# Side-chain swaps in a minibinder against an FMN reductase

The target is an NADPH-dependent FMN reductase from Paenibacillaceae.

Target sequence: MAIITVISGSPTESSRLNGLLQEVRKTVQSEGWEYHEIQVRQLPPEDLVYTRFDSPAILEANRIIAKSDAVVVATPIYKASYTGVLKSFLDLIPQKGLEKKIVLPLAIGGTIAHLLAIDYALKPVLSALGANHIFTGVYALDTQVTRLEGGGFELAEELQARLQQSLAEWVHAVKGTAKETKEAKSL

Starting binder: MKKLSKSEILDIIEKLRAAIEYLYQFIESLIENSDDAEKEAEFISPIERALRIISALERIISELAKQL

Predicted starting complex, target first:
Amino acid sequence: MAIITVISGSPTESSRLNGLLQEVRKTVQSEGWEYHEIQVRQLPPEDLVYTRFDSPAILEANRIIAKSDAVVVATPIYKASYTGVLKSFLDLIPQKGLEKKIVLPLAIGGTIAHLLAIDYALKPVLSALGANHIFTGVYALDTQVTRLEGGGFELAEELQARLQQSLAEWVHAVKGTAKETKEAKSL
Amino acid sequence: MKKLSKSEILDIIEKLRAAIEYLYQFIESLIENSDDAEKEAEFISPIERALRIISALERIISELAKQL
């Protein structure tokens, strides 16, 4: 039984990023794993802006991350980078708060020119938080995610293939960690 | 088997860094030549594959650096 947390840095409720997150949710649910989602925009804005490390909402979010085996860090691209909303929460994660977590970055943007924001902007912050098992991640173009009229999203075939491959590899790595934890407890 | 000298390790690291630089130049070329949405979508996969190779090379460099 693995515990998975998604950190979503979208400042808006209707972001196309949610098309990627629906696939993450489906994958985690198909494994029967525990799923948590931290929507940073739903945390108290004053706690984020004024760096209230002892906020009950921030402490609870960090408690959930601390118990997780793996973390998905998902963001739309704003101004060639991950969002300020996401960064305001990442600043409140304790030192080494991502240590031993298997991290999967996901981003969505309007142009391939910003694809490297994952590597140049996001991953250095994740590494500074102690993450040493960070997957390459998946970059989606806005045009590859279509909002469906009744809710939900349709992903272009090319994006679906890349995302499914990355999720499969990530799940495999998480299963390796869960096996190691179970063997350690049985000693 | 012969253990590599410090100078041999540094030479290997330099060659790996040159390969990484070439891969970033390849990525930049794909980005520069992606002049419509169809090409942008087509070029993401080879770019992500190049980034996977870069990540692997960086891990090798890190392990070699531990031997200095």
């Amino acid at each position: 039984m693995a515990i998975i947390t998604v950190i979503s840095g979208s400042p808006t409720e209707s972001s196309r990023l949610n098309g990627l997150l629906q696939e993450v949710r489906k994958t985690v649910q198909s494994e029967g794993w525990e799923y948590h989602e931290i929507q940073v925009r739903q945390l108290p804005p004053e706690d984020l802006v004024y760096t209230r490390f002892d906020s009950p909402a921030i402490l609870e979010a960090n408690r959930i991350i601390a118990k997780s085996d793996a973390v998905v860090v998902a963001t739309p691209i704003y101004k060639a980078s991950y969002t300020g909303v996401l960064k305001s929460f990442l600043d409140l994660i304790p030192q080494k708060g991502l240590e031993k977590k298997i991290v999967l970055p996901l981003a969505i943007g309007g142009t391939i020119a910003h694809l490297l924001a994952i590597d140049y902007a996001l991953k250095p912050v994740l590494s500074a938080l102690g993450a040493n098992h960070i997957f390459t991640g998946v970059y989606a173009l806005d045009t590859q995610v279509t909002r469906l009229e009744g809710g939900g999203f349709e992903l272009a075939e090319e994006l679906q293939a890349r995302l499914q491959q990355s999720l499969a590899e990530w799940v495999h790595a998480v299963k390796g960690t869960a096996k190691e934890t179970k063997e350690a407890k049985s000693l | 088997m012969k253990k590599l000298s410090k100078s041999e390790i540094l030479d290997i690291i330099e060659k790996l860094r040159a390969a990484i630089e070439y891969l970033y130049q390849f990525i930049e070329s794909l980005i520069e030549n992606s002049d419509d949405a169809e090409k942008e979508a087509e070029f993401i996969s080879p770019i992500e594959r190049a980034l996977r190779i870069i990540s692997a090379l960086e891990r090798i460099i890190s392990e070699l650096a531990k031997q200095l």

All structures and outcomes here are computed, with each verdict resting on a predicted interface rather than an experiment.

## Candidate 1: isoleucine 44 to phenylalanine, serine 55 to threonine

Together, these swaps in the binder's second helix are predicted to be helpful. Phe44 keeps isoleucine's contacts with target Ile112, Leu115, Leu141 and Arg162, and its larger ring also reaches Tyr139 and Glu158. Thr55 hydrogen-bonds to target Thr136, where serine had no lasting partner.

Binder Tyr24 gains contacts with target Leu116 and Asp119, while binder Glu40 and Glu48 lose polar interactions. Neither swap can take sole credit, and both enter the running best.

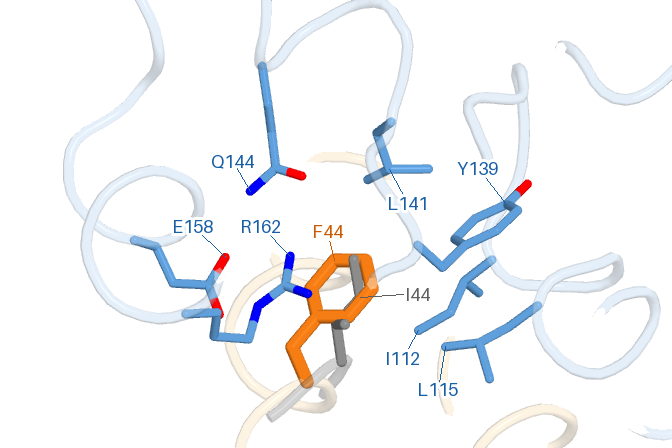
Isoleucine 44 to phenylalanine near target Leu115, Tyr139 and Leu141, with the old side chain gray, the new one orange and target residues blue. Here and below, any dashes link polar atoms that lie close in one sampled model; the text follows the consensus of the predictions, so the two can differ.

## Candidate 2: glutamate 28 to leucine, isoleucine 31 to tryptophan, glutamate 48 to threonine

The modelled interface deteriorates sharply, leaving no reliable placement for the binder. Leucine cannot reproduce Glu28's hydrogen bond to target Tyr120, and tryptophan may crowd target Ile112, Ala113 and Leu116, where Ile31 fitted. Glu48's packing against target Arg162 is also at stake, so the cause is unresolved.

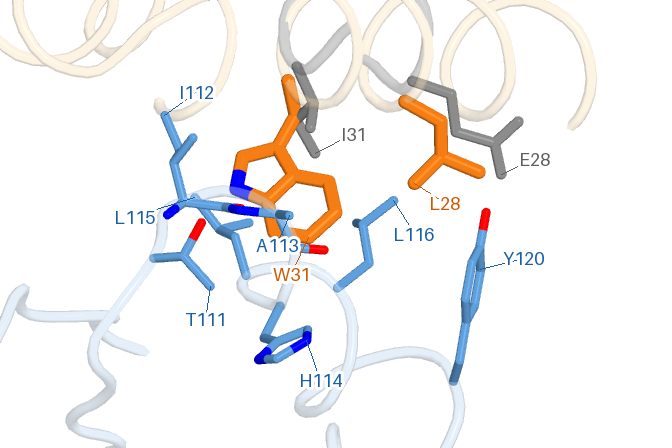
Isoleucine 31 to tryptophan and glutamate 28 to leucine, overlaid on the earlier pose near target Ile112, Leu116 and Tyr120.

## Candidate 3: phenylalanine 44 to leucine, threonine 55 to phenylalanine

This pair is predicted to be very harmful, and the binding arrangement becomes uncertain. Leucine may cover less of the patch around target Tyr139 and Leu141, while Phe55 puts a bulky ring where a hydroxyl bonded to target Thr136.

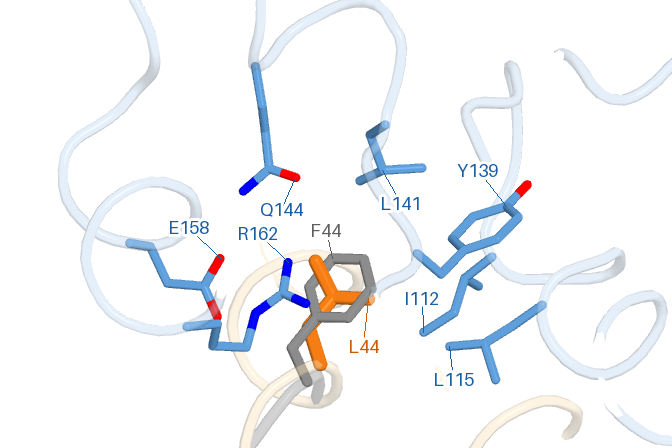
Phenylalanine 44 to leucine beside target Leu115, Tyr139 and Leu141.

## Candidate 4: arginine 59 to tryptophan

With this lone swap, the modelled interface deteriorates greatly. Binder Arg59, on the second helix, both rested against target His133 and hydrogen-bonded to it. Losing that flexible, polar partner may matter, but no dependable structure shows what tryptophan does instead.

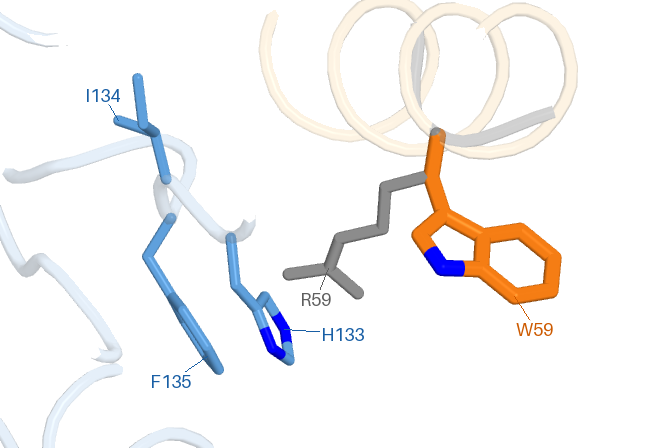
Arginine 59 to tryptophan, overlaid on the earlier pose beside target His133, Ile134 and Phe135.

## Candidate 5: tyrosine 24 to arginine, phenylalanine 44 to methionine, threonine 55 to serine

The combination is predicted to be strongly harmful. Tyr24, on the binder's first helix, lay against target Leu116, Asp119 and Tyr120 and hydrogen-bonded to Asp119, whereas arginine only grazes Tyr120. Met44 keeps most of phenylalanine's contacts, but Ser55 scarcely reaches target Thr136, and binder Arg59 leaves target His133. Polar contacts regained by binder Glu40 and Glu48 apparently cannot compensate.

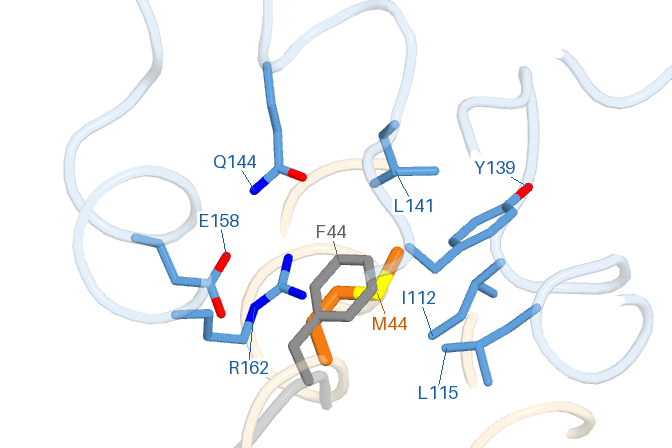
Phenylalanine 44 to methionine among target Leu115, Tyr139, Leu141 and Glu158.

## Candidate 6: phenylalanine 44 to isoleucine, arginine 59 to glutamate

The modelled interface deteriorates. Restoring Ile44 gives up target Tyr139 and Glu158, and Glu59 fails to hold target His133. Binder Tyr24 also loses target Leu116 and Asp119, suggesting that changes on one helix affect how the other sits.

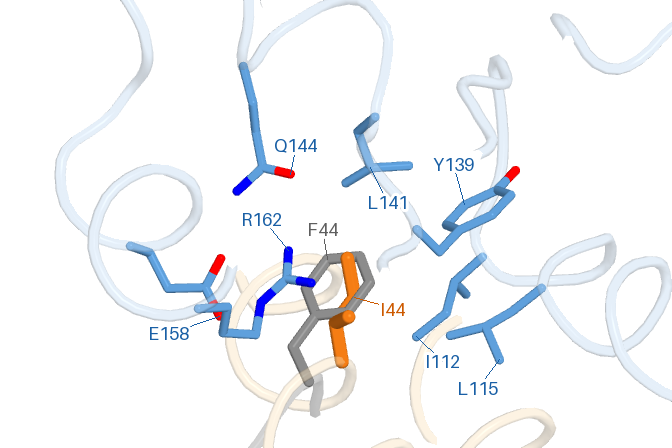
Phenylalanine 44 to isoleucine near target Tyr139, Leu141 and Glu158.

## Candidate 7: isoleucine 31 to tryptophan, arginine 59 to tryptophan

These swaps are predicted to be very harmful and yield no trustworthy pose. Binder Ile31 had touched target Ile112, Ala113 and Leu116, and binder Arg59 had held target His133. Since Trp59 alone is already damaging, Trp31's share is unknown.

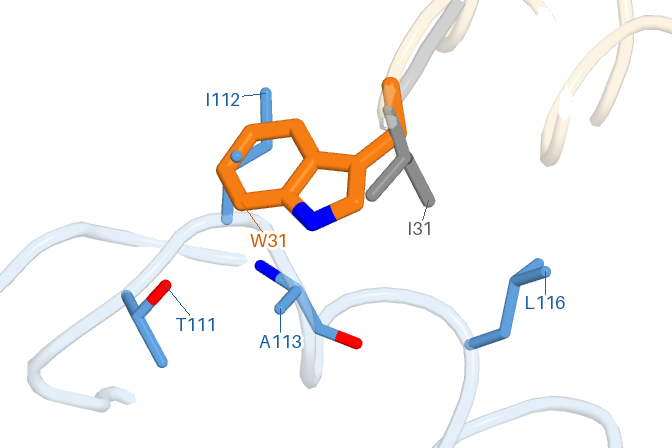
Isoleucine 31 to tryptophan, overlaid on the earlier pose near target Ile112, Ala113 and Leu116.

## Candidate 8: glutamate 38 to glycine, glutamate 48 to asparagine, arginine 59 to tryptophan

Here the modelled interface deteriorates severely, with no settled pose. Binder Glu38 sat in a loop without a steady partner, while Glu48 leaned on target Arg162. Glycine may loosen the loop, but Trp59 could account for the result by itself.

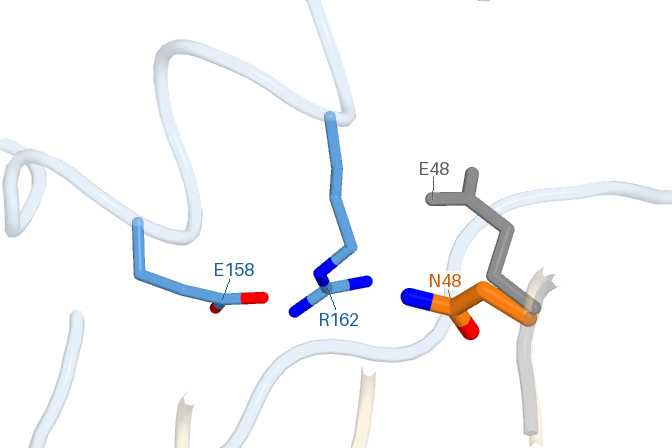
Glutamate 48 to asparagine, overlaid on the earlier pose beside target Glu158 and Arg162.

## Candidate 9: leucine 51 to threonine

This swap is predicted to be harmful. Leu51, midway along the binder's second helix, packed against target Thr136, which threonine only brushes. The shorter, more polar side chain probably leaves this spot underfilled.

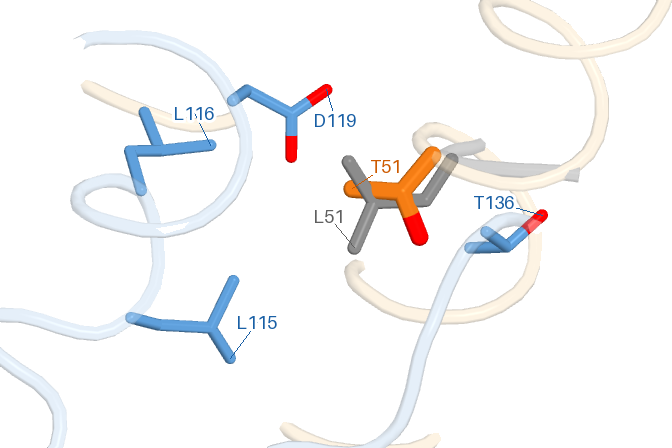
Leucine 51 to threonine near target Leu115, Leu116 and Thr136.

## Candidate 10: arginine 52 to lysine

The exchange is predicted to be harmless, with little change either way. Both side chains form a salt bridge with target Glu169, suggesting that positive charge matters more than its exact shape. The running best keeps Arg52.

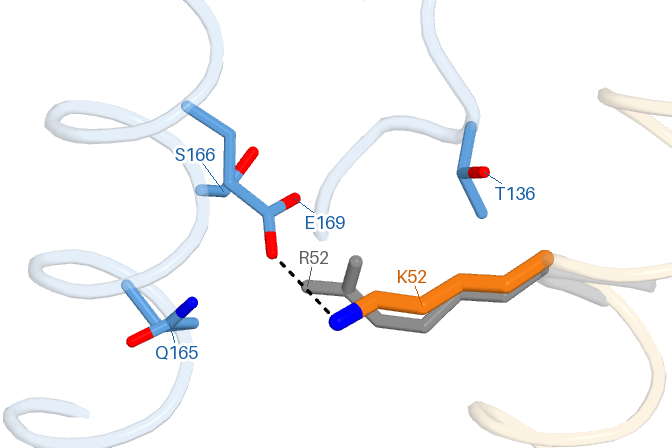
Arginine 52 to lysine beside target Thr136, Gln165 and Glu169.

## Candidate 11: isoleucine 31 to valine, leucine 51 to phenylalanine

The modelled interface deteriorates heavily, and the binder's position is uncertain. Valine shortens a side chain that reached target Ile112, Ala113 and Leu116, while phenylalanine may be too bulky for leucine's place against target Thr136. Either could be responsible.

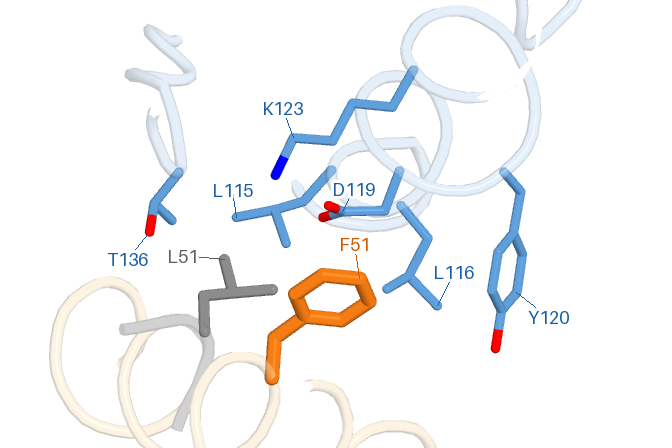
Leucine 51 to phenylalanine among target Leu116, Asp119, Lys123 and Thr136.

## Candidate 12: glutamate 48 to aspartate

The modelled interface improves, and Asp48 joins the running best. The shorter acid packs against target Arg162 as glutamate did, so that contact does not explain the gain. A nearby rearrangement may contribute: binder Lys39 and Phe43 take over from Glu40 and Phe44 against target Ile112. Lys39 also reaches target Leu141, while binder Ile31 loses target Ala113.

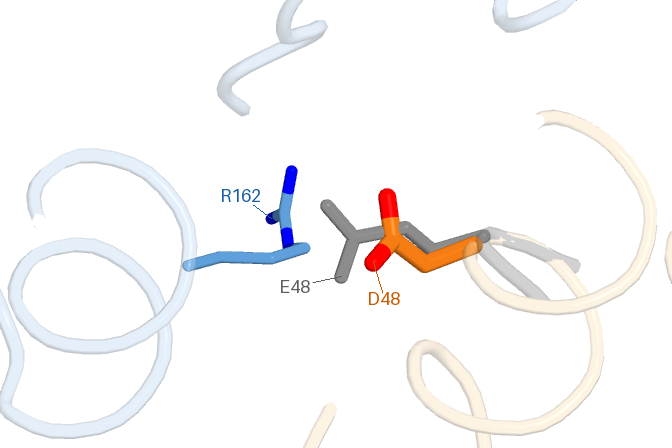
Glutamate 48 to aspartate beside target Arg162.

## Candidate 13: arginine 59 to tryptophan

Repeated with Asp48 in place, this swap is again predicted to be very harmful. It removes arginine's hydrogen bond to target His133, and no credible pose emerges to reveal any replacement.

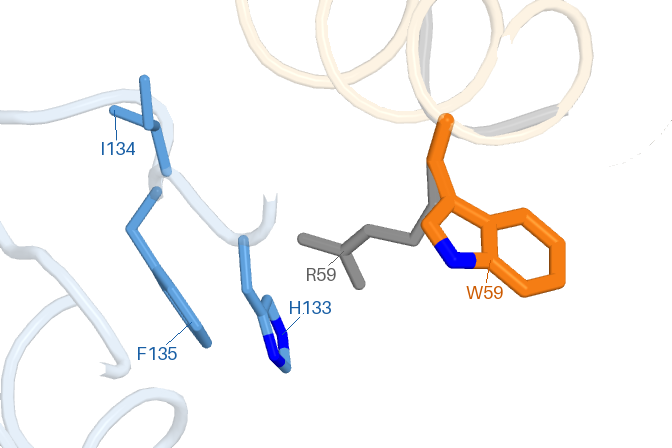
Arginine 59 to tryptophan, superimposed on the earlier pose near target His133, Ile134 and Phe135.

## Candidate 14: isoleucine 20 to glutamine, arginine 59 to tryptophan, serine 62 to asparagine

This trio is predicted to be helpful and becomes the running best. Where arginine bonded only to target His133, Trp59 lies against His133, Ile134 and Phe135 and hydrogen-bonds to the Ile134 backbone. Asn62, replacing an unengaged serine, touches target Asn132 and bonds to its backbone. Binder Thr55 also gains target Phe135.

Tryptophan fared badly alone, so its benefit seems to depend on its companions. Asn62 plausibly secures the helix end and lets the ring settle. Binder position 20 has no steady target contact before or after, but an indirect role remains possible.

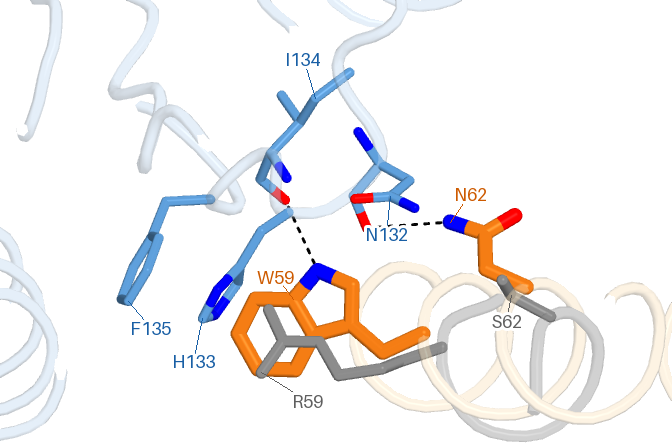
Arginine 59 to tryptophan and serine 62 to asparagine along target Asn132, His133, Ile134 and Phe135.

## Candidate 15: isoleucine 27 to valine, alanine 41 to isoleucine, isoleucine 53 to glutamine

The modelled interface deteriorates drastically, without a reliable pose. Valine may weaken binder Ile27's packing against target Leu116, and Ile41 adds bulk where alanine just skimmed target Glu158. Binder Ile53 had no lasting target contact, though it may support the fold.

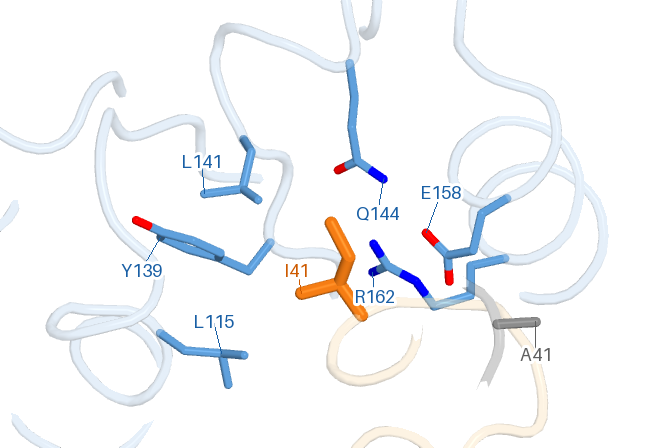
Alanine 41 to isoleucine, overlaid on the earlier pose near target Leu141, Gln144 and Glu158.

## Candidate 16: isoleucine 27 to asparagine, isoleucine 31 to valine, alanine 41 to isoleucine

The set is predicted to be highly harmful, leaving the docking in doubt. Binder Ile27 and Ile31 both covered target Leu116, with Ile31 also reaching target Ile112. Polar or smaller replacements probably suit this greasy surface poorly, although Ile41 may share the blame.

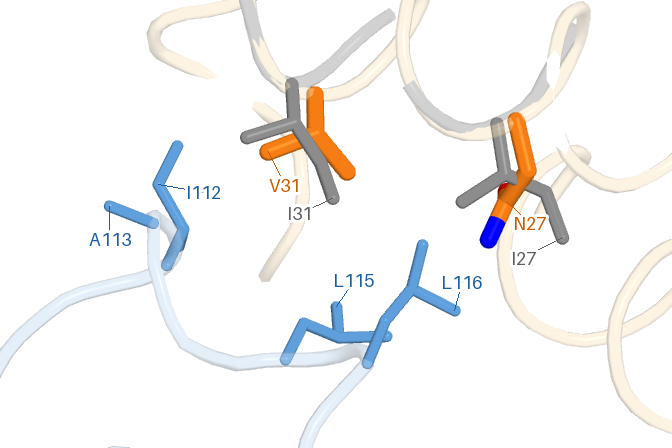
Isoleucine 31 to valine and isoleucine 27 to asparagine, overlaid on the earlier pose beside target Ile112 and Leu116.

## Candidate 17: alanine 41 to isoleucine, isoleucine 53 to glutamine

The modelled interface deteriorates steeply. Neither new side chain holds the target, yet the binder shifts, separating its Phe43 from target Ile112 and its Thr55 from target Phe135. The damage appears indirect, perhaps through altered packing between the binder's helices.

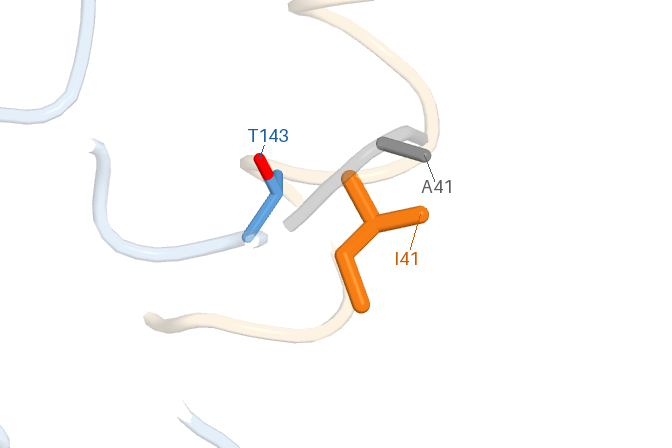
Alanine 41 to isoleucine near target Thr143, with the previous binder overlaid on the new pose.

## The resulting design

Candidate 14 is the overall best, with a confidently predicted interface far better than the starting one. It carries Gln20, Phe44, Asp48, Thr55, Trp59 and Asn62.

Final binder: MKKLSKSEILDIIEKLRAAQEYLYQFIESLIENSDDAEKEAEFFSPIDRALRIITALEWIINELAKQL

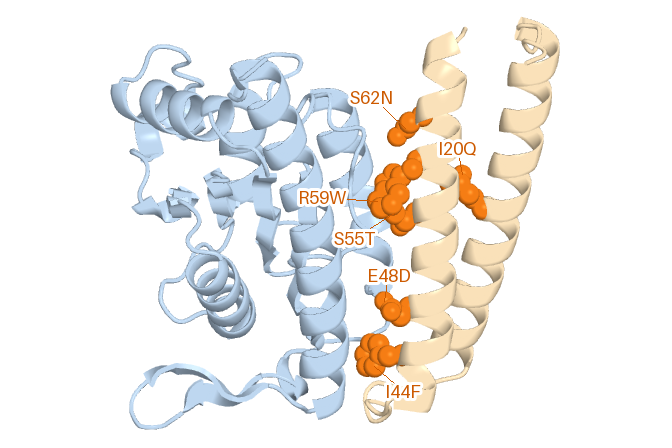
The whole final complex, with the target pale blue, the binder pale orange and side chains that differ from the start as orange spheres.

## What this target wants from a binder

On the binder's first helix, the predictions favor keeping Tyr24 and Glu28 for hydrogen bonds to target Asp119 and Tyr120, and hydrophobic Ile27 and Ile31 over target Leu116.

On the second helix, they favor aromatic Phe44 against target Leu115 and Leu141, a short acid at 48 beside target Arg162, and either arginine or lysine at 52 for target Glu169. Binder Leu51 and Thr55 supply packing and a hydrogen bond around target Thr136. Trp59 and Asn62 extend the interface along target Asn132 to Phe135, but Trp59 is favored only with Gln20 and Asn62 alongside it.

The predictions argue against lone Trp59, threonine at 51, and Ile41 paired with Gln53. Replacing binder Tyr24, Ile27, Ile31 or Phe44 also looks risky, though that evidence comes entirely from combined swaps.